# Substitutions in a minibinder against an Rrf2 family transcriptional regulator

The site on this Rrf2 family transcriptional regulator from Chloroflexota posed a problem of mixed chemistry. Its largely helical surface placed leucine, alanine and tyrosine among glutamines and positively charged side chains, so a binder had to cover nonpolar patches while accommodating their polar neighbors.

Target sequence: MKRAQKSEYGLLALLELAREYGHGPLQSAAIARRRDIPAQYLQQILLSLRQAGLVASERGPRGGHELARPPEAITLLEAVEALEGSTATMECTMPGLQPGCSQSGHCVLIDVWRRVDEATQNVLRSITLADLARQESERAAAPMYYI

Starting minibinder, 94 residues: MDKKAKKEARKIIKKYYKKFKKEKLTEKEYEESTDKLMEELEKLQKKYGEKSPEIISYWIDEDGELVKLDEAEPPSLVEEDGKYVWKSEKELEQ

A model of the two together, with the target as the first chain:
Amino acid sequence: MKRAQKSEYGLLALLELAREYGHGPLQSAAIARRRDIPAQYLQQILLSLRQAGLVASERGPRGGHELARPPEAITLLEAVEALEGSTATMECTMPGLQPGCSQSGHCVLIDVWRRVDEATQNVLRSITLADLARQESERAAAPMYYI
Amino acid sequence: MDKKAKKEARKIIKKYYKKFKKEKLTEKEYEESTDKLMEELEKLQKKYGEKSPEIISYWIDEDGELVKLDEAEPPSLVEEDGKYVWKSEKELEQ
């Protein structure tokens, strides 16, 4: 599965918001600098995340961006779907779409792709933004050892 | 994509691209300008609804053409003397 560059930067933005959750909204310049997210990219990513209900934004001098829900309540599946629209491996397995390939209706591979997609979704559903933020914090605090 | 929606998106994105490339903005001015950009894009998307699929996934390259954000090298945010400006990769290599 190839993940789009928007998804990588969007997940980094969400992780920064999860790390700072409860400490007030973050300004876009702070998110961009802390996570090395290109500035124009970030603004359009934040709009997508707001429309998906994952980010809330406030205007004004004390405004900024924050998670719309606690990081414990936001799954990685939700985040990826907000950024990519679908986690489907192939277009023919996309929800709400008819298969576009020439084997439509007779394709034995579609059942395989659906199983791959389901396994992917189950993994992503099992991980929250809080899990990722905690893991990141633990890695930053721990010395690196090799056995 | 709706051709009218694409034309309107291009105007909005180009306006702010030029602003961020030409002006060195304080943090307050930068955040206000990014808020306005988001508001204008949000209004555009609401105006066209489903007919404006993924317009906000585009930006303007140096030639003024819409490119997908995940297929382009967007400008970097640079802080100089407490002010913010956008610089292209080429400008950063000078």
């Amino acid at each position: 599965m190839k993940r789009a560059q928007k998804s990588e930067y969007g997940l980094l933005a969400l992780l920064e918001l999860a790390r700072e959750y409860g400490h007030g909204p973050l300004q876009s310049a702070a998110i961009a600098r802390r996570r090395d997210i290109p500035a124009q990219y970030l603004q359009q990513i934040l709009l997508s995340l707001r429309q998906a209900g994952l980010v809330a934004s406030e205007r004004g001098p004390r405004g900024g961006h924050e998670l719309a829900r606690p990081p414990e309540a936001i799954t990685l599946l939700e985040a990826v779907e907000a950024l990519e629209g679908s986690t489907a491996t192939m277009e023919c397995t996309m929800p709400g779409l008819q298969p576009g390939c020439s084997q439509s209706g007779h394709c034995v591979l579609i059942d395989v792709w659906r199983r791959v997609d389901e396994a992917t979704q189950n993994v992503l559903r099992s991980i929250t933004l809080a899990d990722l933020a905690r893991q990141e914090s633990e890695r930053a605090a721990a010395p690196m050892y090799y056995i | 994509m709706d051709k009218k929606a694409k034309k309107e998106a291009r105007k909005i994105i180009k306006k702010y691209y030029k602003k961020f490339k030409k002006e060195k903005l304080t943090e307050k001015e930068y955040e206000e300008s990014t808020d306005k950009l988001m508001e204008e894009l949000e209004k555009l998307q609401k105006k066209y609804g489903e007919k404006s699929p993924e317009i906000i996934s585009y930006w303007i390259d140096e030639d003024g053409e819409l490119v997908k954000l995940d297929e382009a090298e967007p400008p970097s945010l640079v802080e100089e003397d407490g002010k913010y400006v956008w610089k292209s990769e080429k400008e950063l290599e000078q």

All structures and binding outcomes described here were computed rather than measured. Each variant was made from and compared with the current lead, initially the starting design.

## D70L and L77K

Introduced together, D70L and L77K were a large setback for predicted binding. Binder D70 had grazed target K6 and Y41, while binder L77 had rested against target A29. The variant had no reliable pose. Lysine may have suited that nonpolar contact poorly, but neither substitution was tested alone.

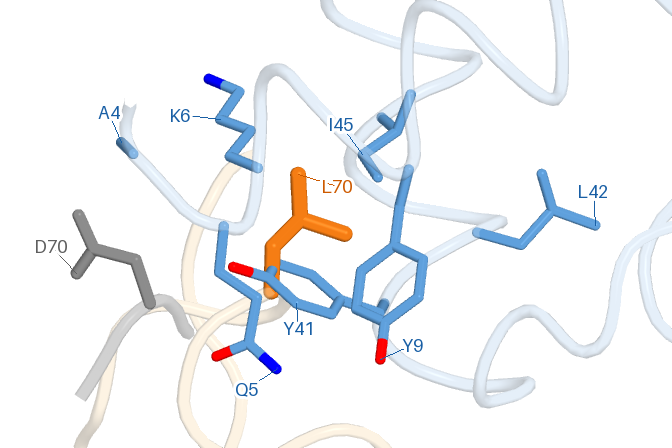
D70L overlaid on the earlier pose near target K6 and Y41, with the old side chain gray, the new one orange and target residues blue. These views use one predicted model apiece and draw its polar contacts as dashes; some don't hold up in repeat predictions, and the text doesn't count them.

## T34I and E79F

T34I and E79F were evaluated together, and the prediction was unfavorable. Binder T34 had hydrogen-bonded to target S28, and binder E79 had formed a salt bridge with target R33. Neither hydrophobic replacement could supply those polar interactions, which may explain why no dependable complex emerged.

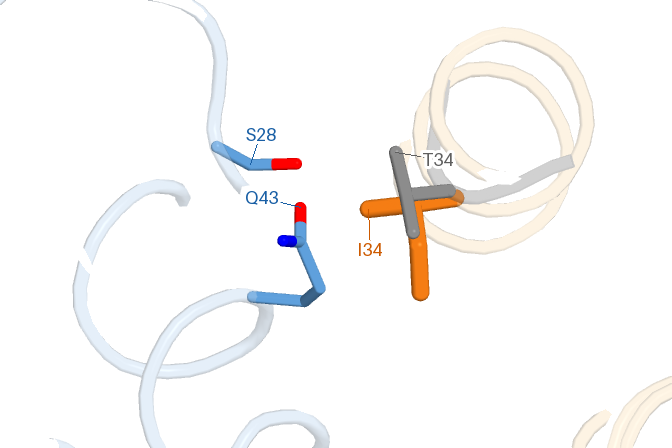
T34I overlaid on the earlier pose beside target S28 and Q43.

## M38W and E42Y

The binder bearing M38W and E42Y was predicted to bind far worse than the current lead. On binder helix 2, M38 had nestled against target L46, L47 and H65, and binder E42 had paired with target R50. The pose became uncertain, possibly through aromatic crowding, loss of the salt bridge, or both.

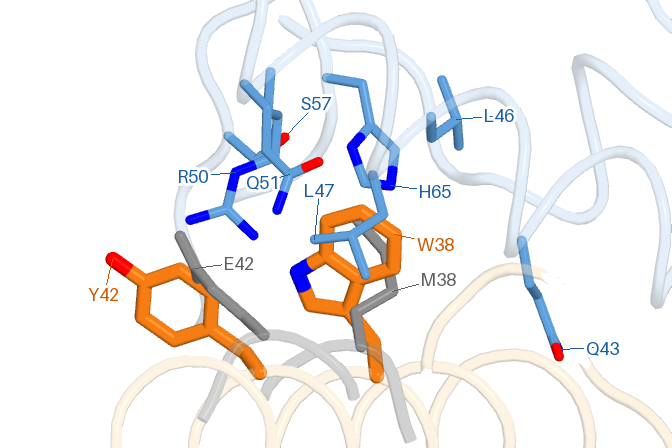
M38W and E42Y near target L46, L47, R50 and H65.

## L37Y

Introduced alone, L37Y improved predicted binding. The helix 2 leucine had only brushed target Q43, whereas tyrosine lay against it and hydrogen-bonded to target Q44. Binder T34 also gained a hydrogen bond to target Q43. A longer side chain with a polar tip apparently suited these glutamines, and L37Y was carried forward.

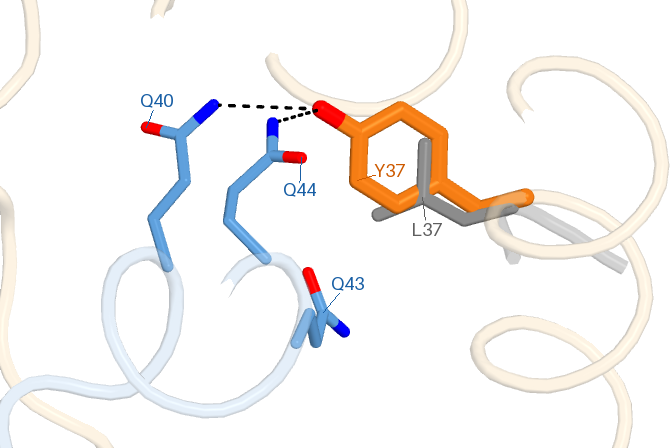
L37Y beside target Q40, Q43 and Q44.

## Y30D and D35A

Y30D and D35A were assessed as a pair, and the prediction was strongly unfavorable. Binder Y30 had covered target A29, and binder D35 had lain just within reach of target R59. No reliable pose remained, which could reflect the loss of either the ring or the charge near the arginine.

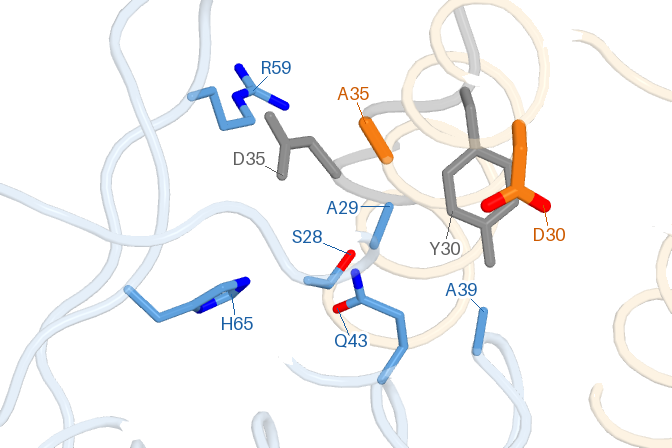
Y30D and D35A near target A29 and R59.

## F20G and E79K

The variant carrying F20G and E79K was expected to bind far worse than the current lead, and could not be placed reliably. Binder F20 had scarcely reached target Q43, but glycine may have destabilized binder helix 1. E79K replaced the salt-bridge partner of target R33 with a potentially repulsive charge.

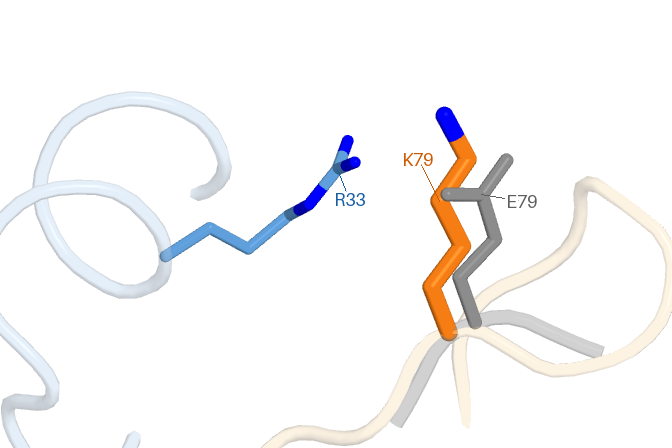
E79K overlaid on the earlier pose beside target R33.

## Q45H

In helix 2, Q45H was a neutral change for predicted binding. A hydrogen bond to target Q51 gave way to packing against the same residue, suggesting that the bond was dispensable. The current lead kept its glutamine.

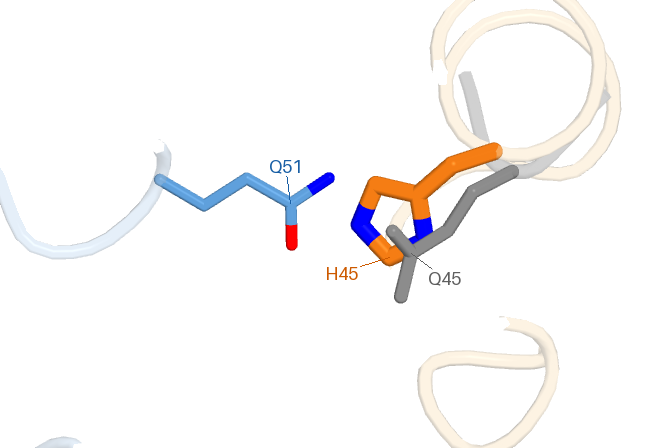
Q45H beside target Q51.

## E39T and L77F

E39T and L77F were evaluated jointly, and the computed effect was strongly unfavorable. Threonine removed the charge that had paired with target R59, while phenylalanine added bulk where leucine had met target A29. Without a trustworthy pose, either remained a plausible cause.

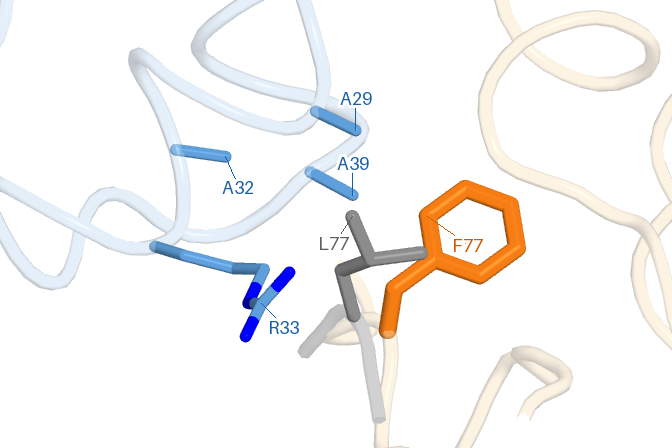
L77F overlaid on the earlier pose near target A29 and R33.

## F20S and I56N

With F20S and I56N, the binder was predicted to bind worse than the current lead. Binder I56 had packed against target Q44 and S48, and asparagine instead hydrogen-bonded to target S48 and Q51. Binder S20 made no stable target contact. The new bonds apparently did not compensate for removing hydrophobic side chains.

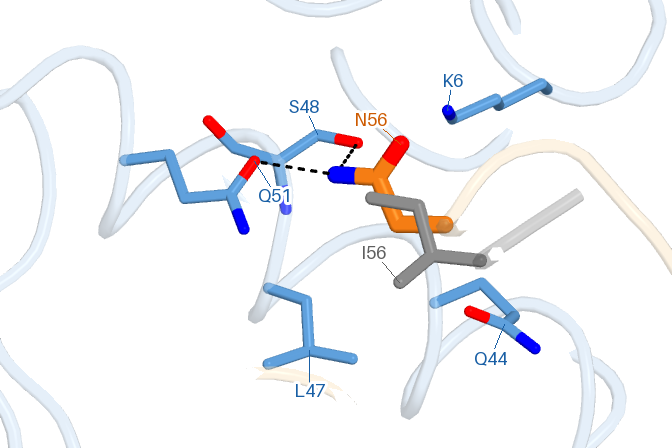
I56N among target Q44, L47, S48 and Q51.

## E39Y and I56H

Together, E39Y and I56H were a setback for predicted binding. Tyrosine lost the salt bridge to target R59 and found no lasting partner. The binder adopted a different pose, with its H56 against target D36, I37 and P38, so the result could not be traced to one local contact.

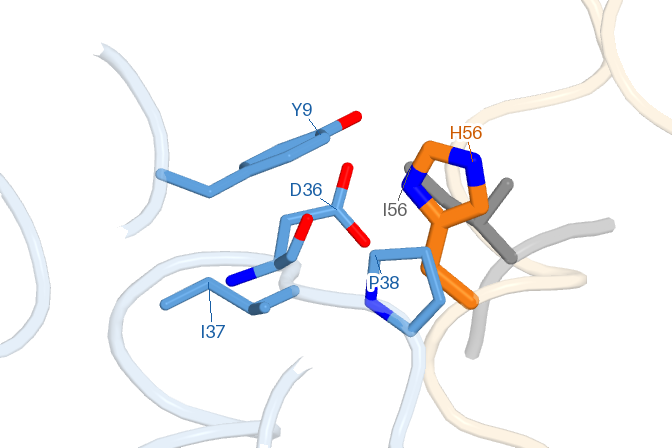
I56H near target D36, I37 and P38, with the old binder overlaid on the new pose.

## E31S

E31S was evaluated alone, and the prediction was neutral. Glutamate had hydrogen-bonded to the target S28 side chain and the backbone of target S28 and A29, whereas serine only skimmed target Q27 and G60. The contacts did not explain this tolerance. The current lead retained E31.

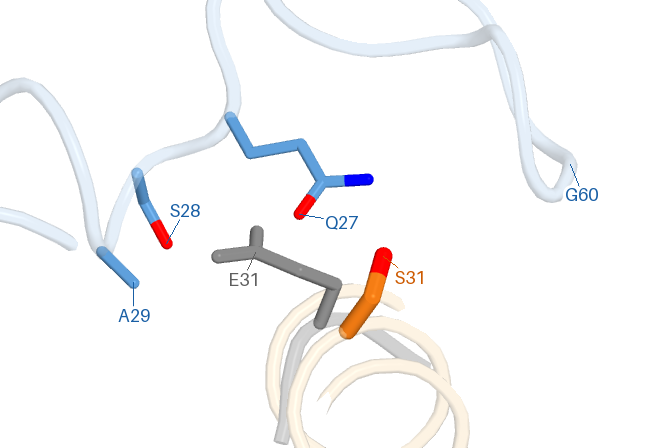
E31S near target Q27, S28, A29 and G60.

## S57N and S76Y

The binder bearing S57N and S76Y was predicted to bind better than the current lead. Asparagine turned a marginal contact with target K6 into a hydrogen bond. On binder strand 3, tyrosine covered target D36, I37 and P38, where serine had lacked a steady partner. Greater reach may have helped at either position, and both substitutions were carried forward.

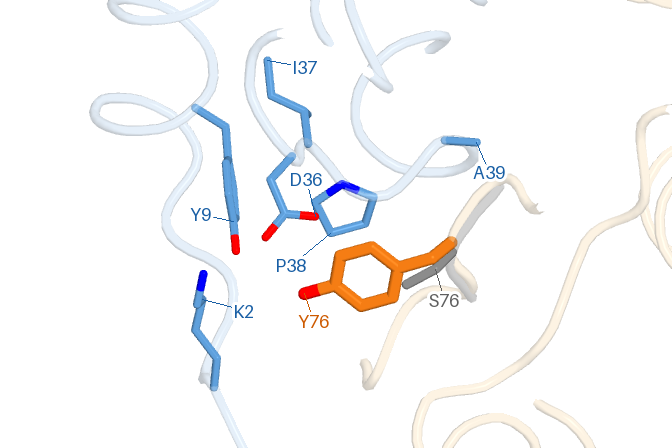
S76Y beside target D36, I37 and P38.

## D35Q

Introduced into this binder, D35Q was a large setback for predicted binding. Aspartate had made only slight contact with target R59, yet the variant had no reliable pose. Both this variant and the earlier one containing D35A lacked that carboxylate, suggesting that charge near the arginine mattered more than direct contact implied.

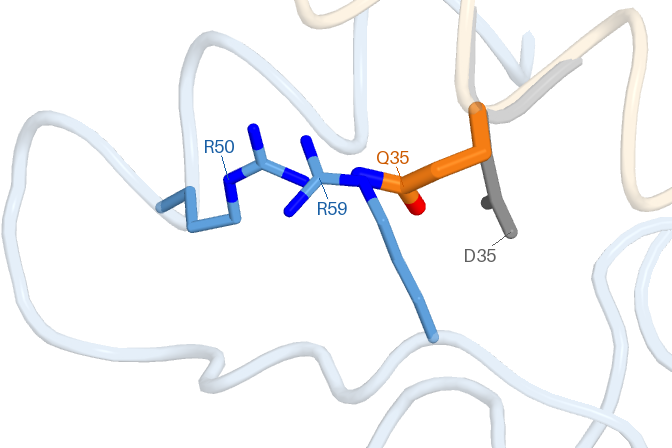
D35Q overlaid on the earlier pose near target R50 and R59.

## Y30L and E89F

Y30L and E89F were assessed together, and the prediction was strongly unfavorable. Leucine preserved contact with target A29, but phenylalanine lost the glutamate's contact with target M1. Elsewhere, some contacts formed while hydrogen bonds from binder T34 and P75 to target Q43 and A39 disappeared. These scattered changes identified no single cause.

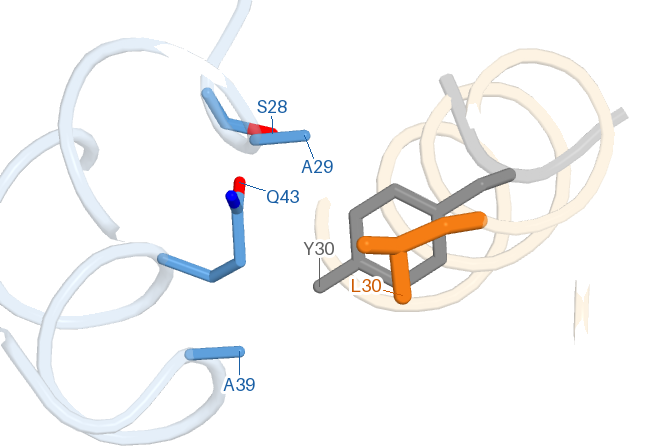
Y30L near target S28 and A29.

## P75F

The variant carrying P75F was predicted to bind far better than the current lead. This loop position kept its backbone hydrogen bond with target A39 and its packing against target Q40. New hydrogen bonds joined the backbone of binder F75 and A72 to target Q40 and Y41, respectively. Replacing proline frees a backbone NH and relaxes local geometry, which may have let the loop fit more closely. P75F was carried forward.

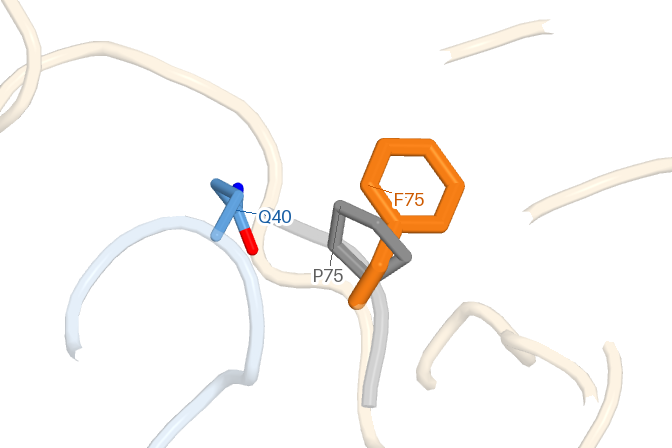
P75F beside target Q40.

## Y58F

In strand 1, Y58F was neutral for predicted binding. Both residues hydrogen-bonded to target Q44 through their backbone, so the hydroxyl appeared unnecessary. The substitution was not retained.

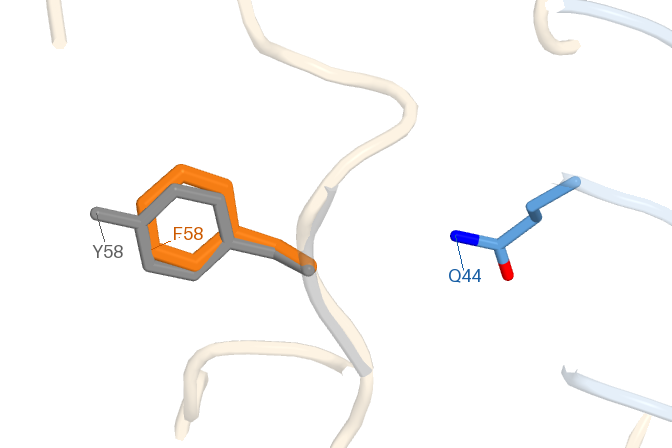
Y58F beside target Q44.

## F20D and P74N

F20D and P74N were evaluated together, and the computed effect was strongly unfavorable. Asparagine kept the proline's contact with target P38 and added a hydrogen bond to target Q40, but binder T34 and I56 lost hydrogen bonds to target Q43 and Q44. Binder position 20 still only grazed target Q43. Every variant replacing F20 fared worse, suggesting a role in the binder's fold, although none isolated it.

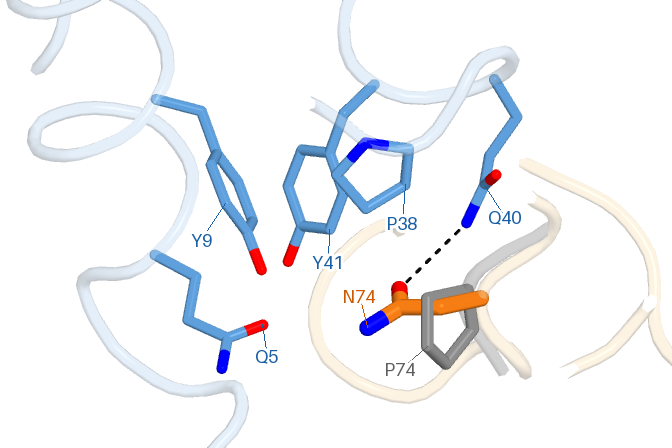
P74N near target P38, Q40 and Y41.

## The final design and what the predictions favored

The best design combined L37Y, S57N, P75F and S76Y. It had a confidently modelled interface and was predicted to bind far better than the start.

Final sequence: MDKKAKKEARKIIKKYYKKFKKEKLTEKEYEESTDKYMEELEKLQKKYGEKSPEIINYWIDEDGELVKLDEAEPFYLVEEDGKYVWKSEKELEQ

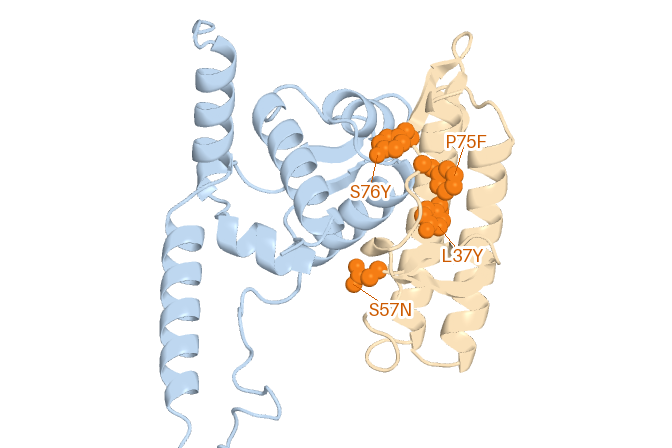
The final complex, with the target pale blue, the binder pale orange and side chains that differ from the start as orange spheres.

The predictions favored nonpolar packing bordered by acidic side chains. Binder M38, L41 and I56 gathered around target L47, and binder Y30 and L77 covered target A29. Binder D35 and E39 faced target R59, while binder E42 and E79 paired with target R50 and R33. Of these acids, only D35 was tested alone.

Single substitutions supported a hydrogen-bonding aromatic at binder position 37, against target Q43 and Q44, and phenylalanine over proline at binder position 75, beside target Q40. An amide at binder position 57 and an aromatic at 76 were favored as a pair. Binder positions 31, 45 and 58 tolerated the replacements tried.

Mostly on the evidence of paired substitutions, the predictions disfavored removing the acids facing the target's arginines, enlarging binder M38 or L77, and making binder F20, Y30, I56 or L77 markedly more polar, even when a variant gained new hydrogen bonds.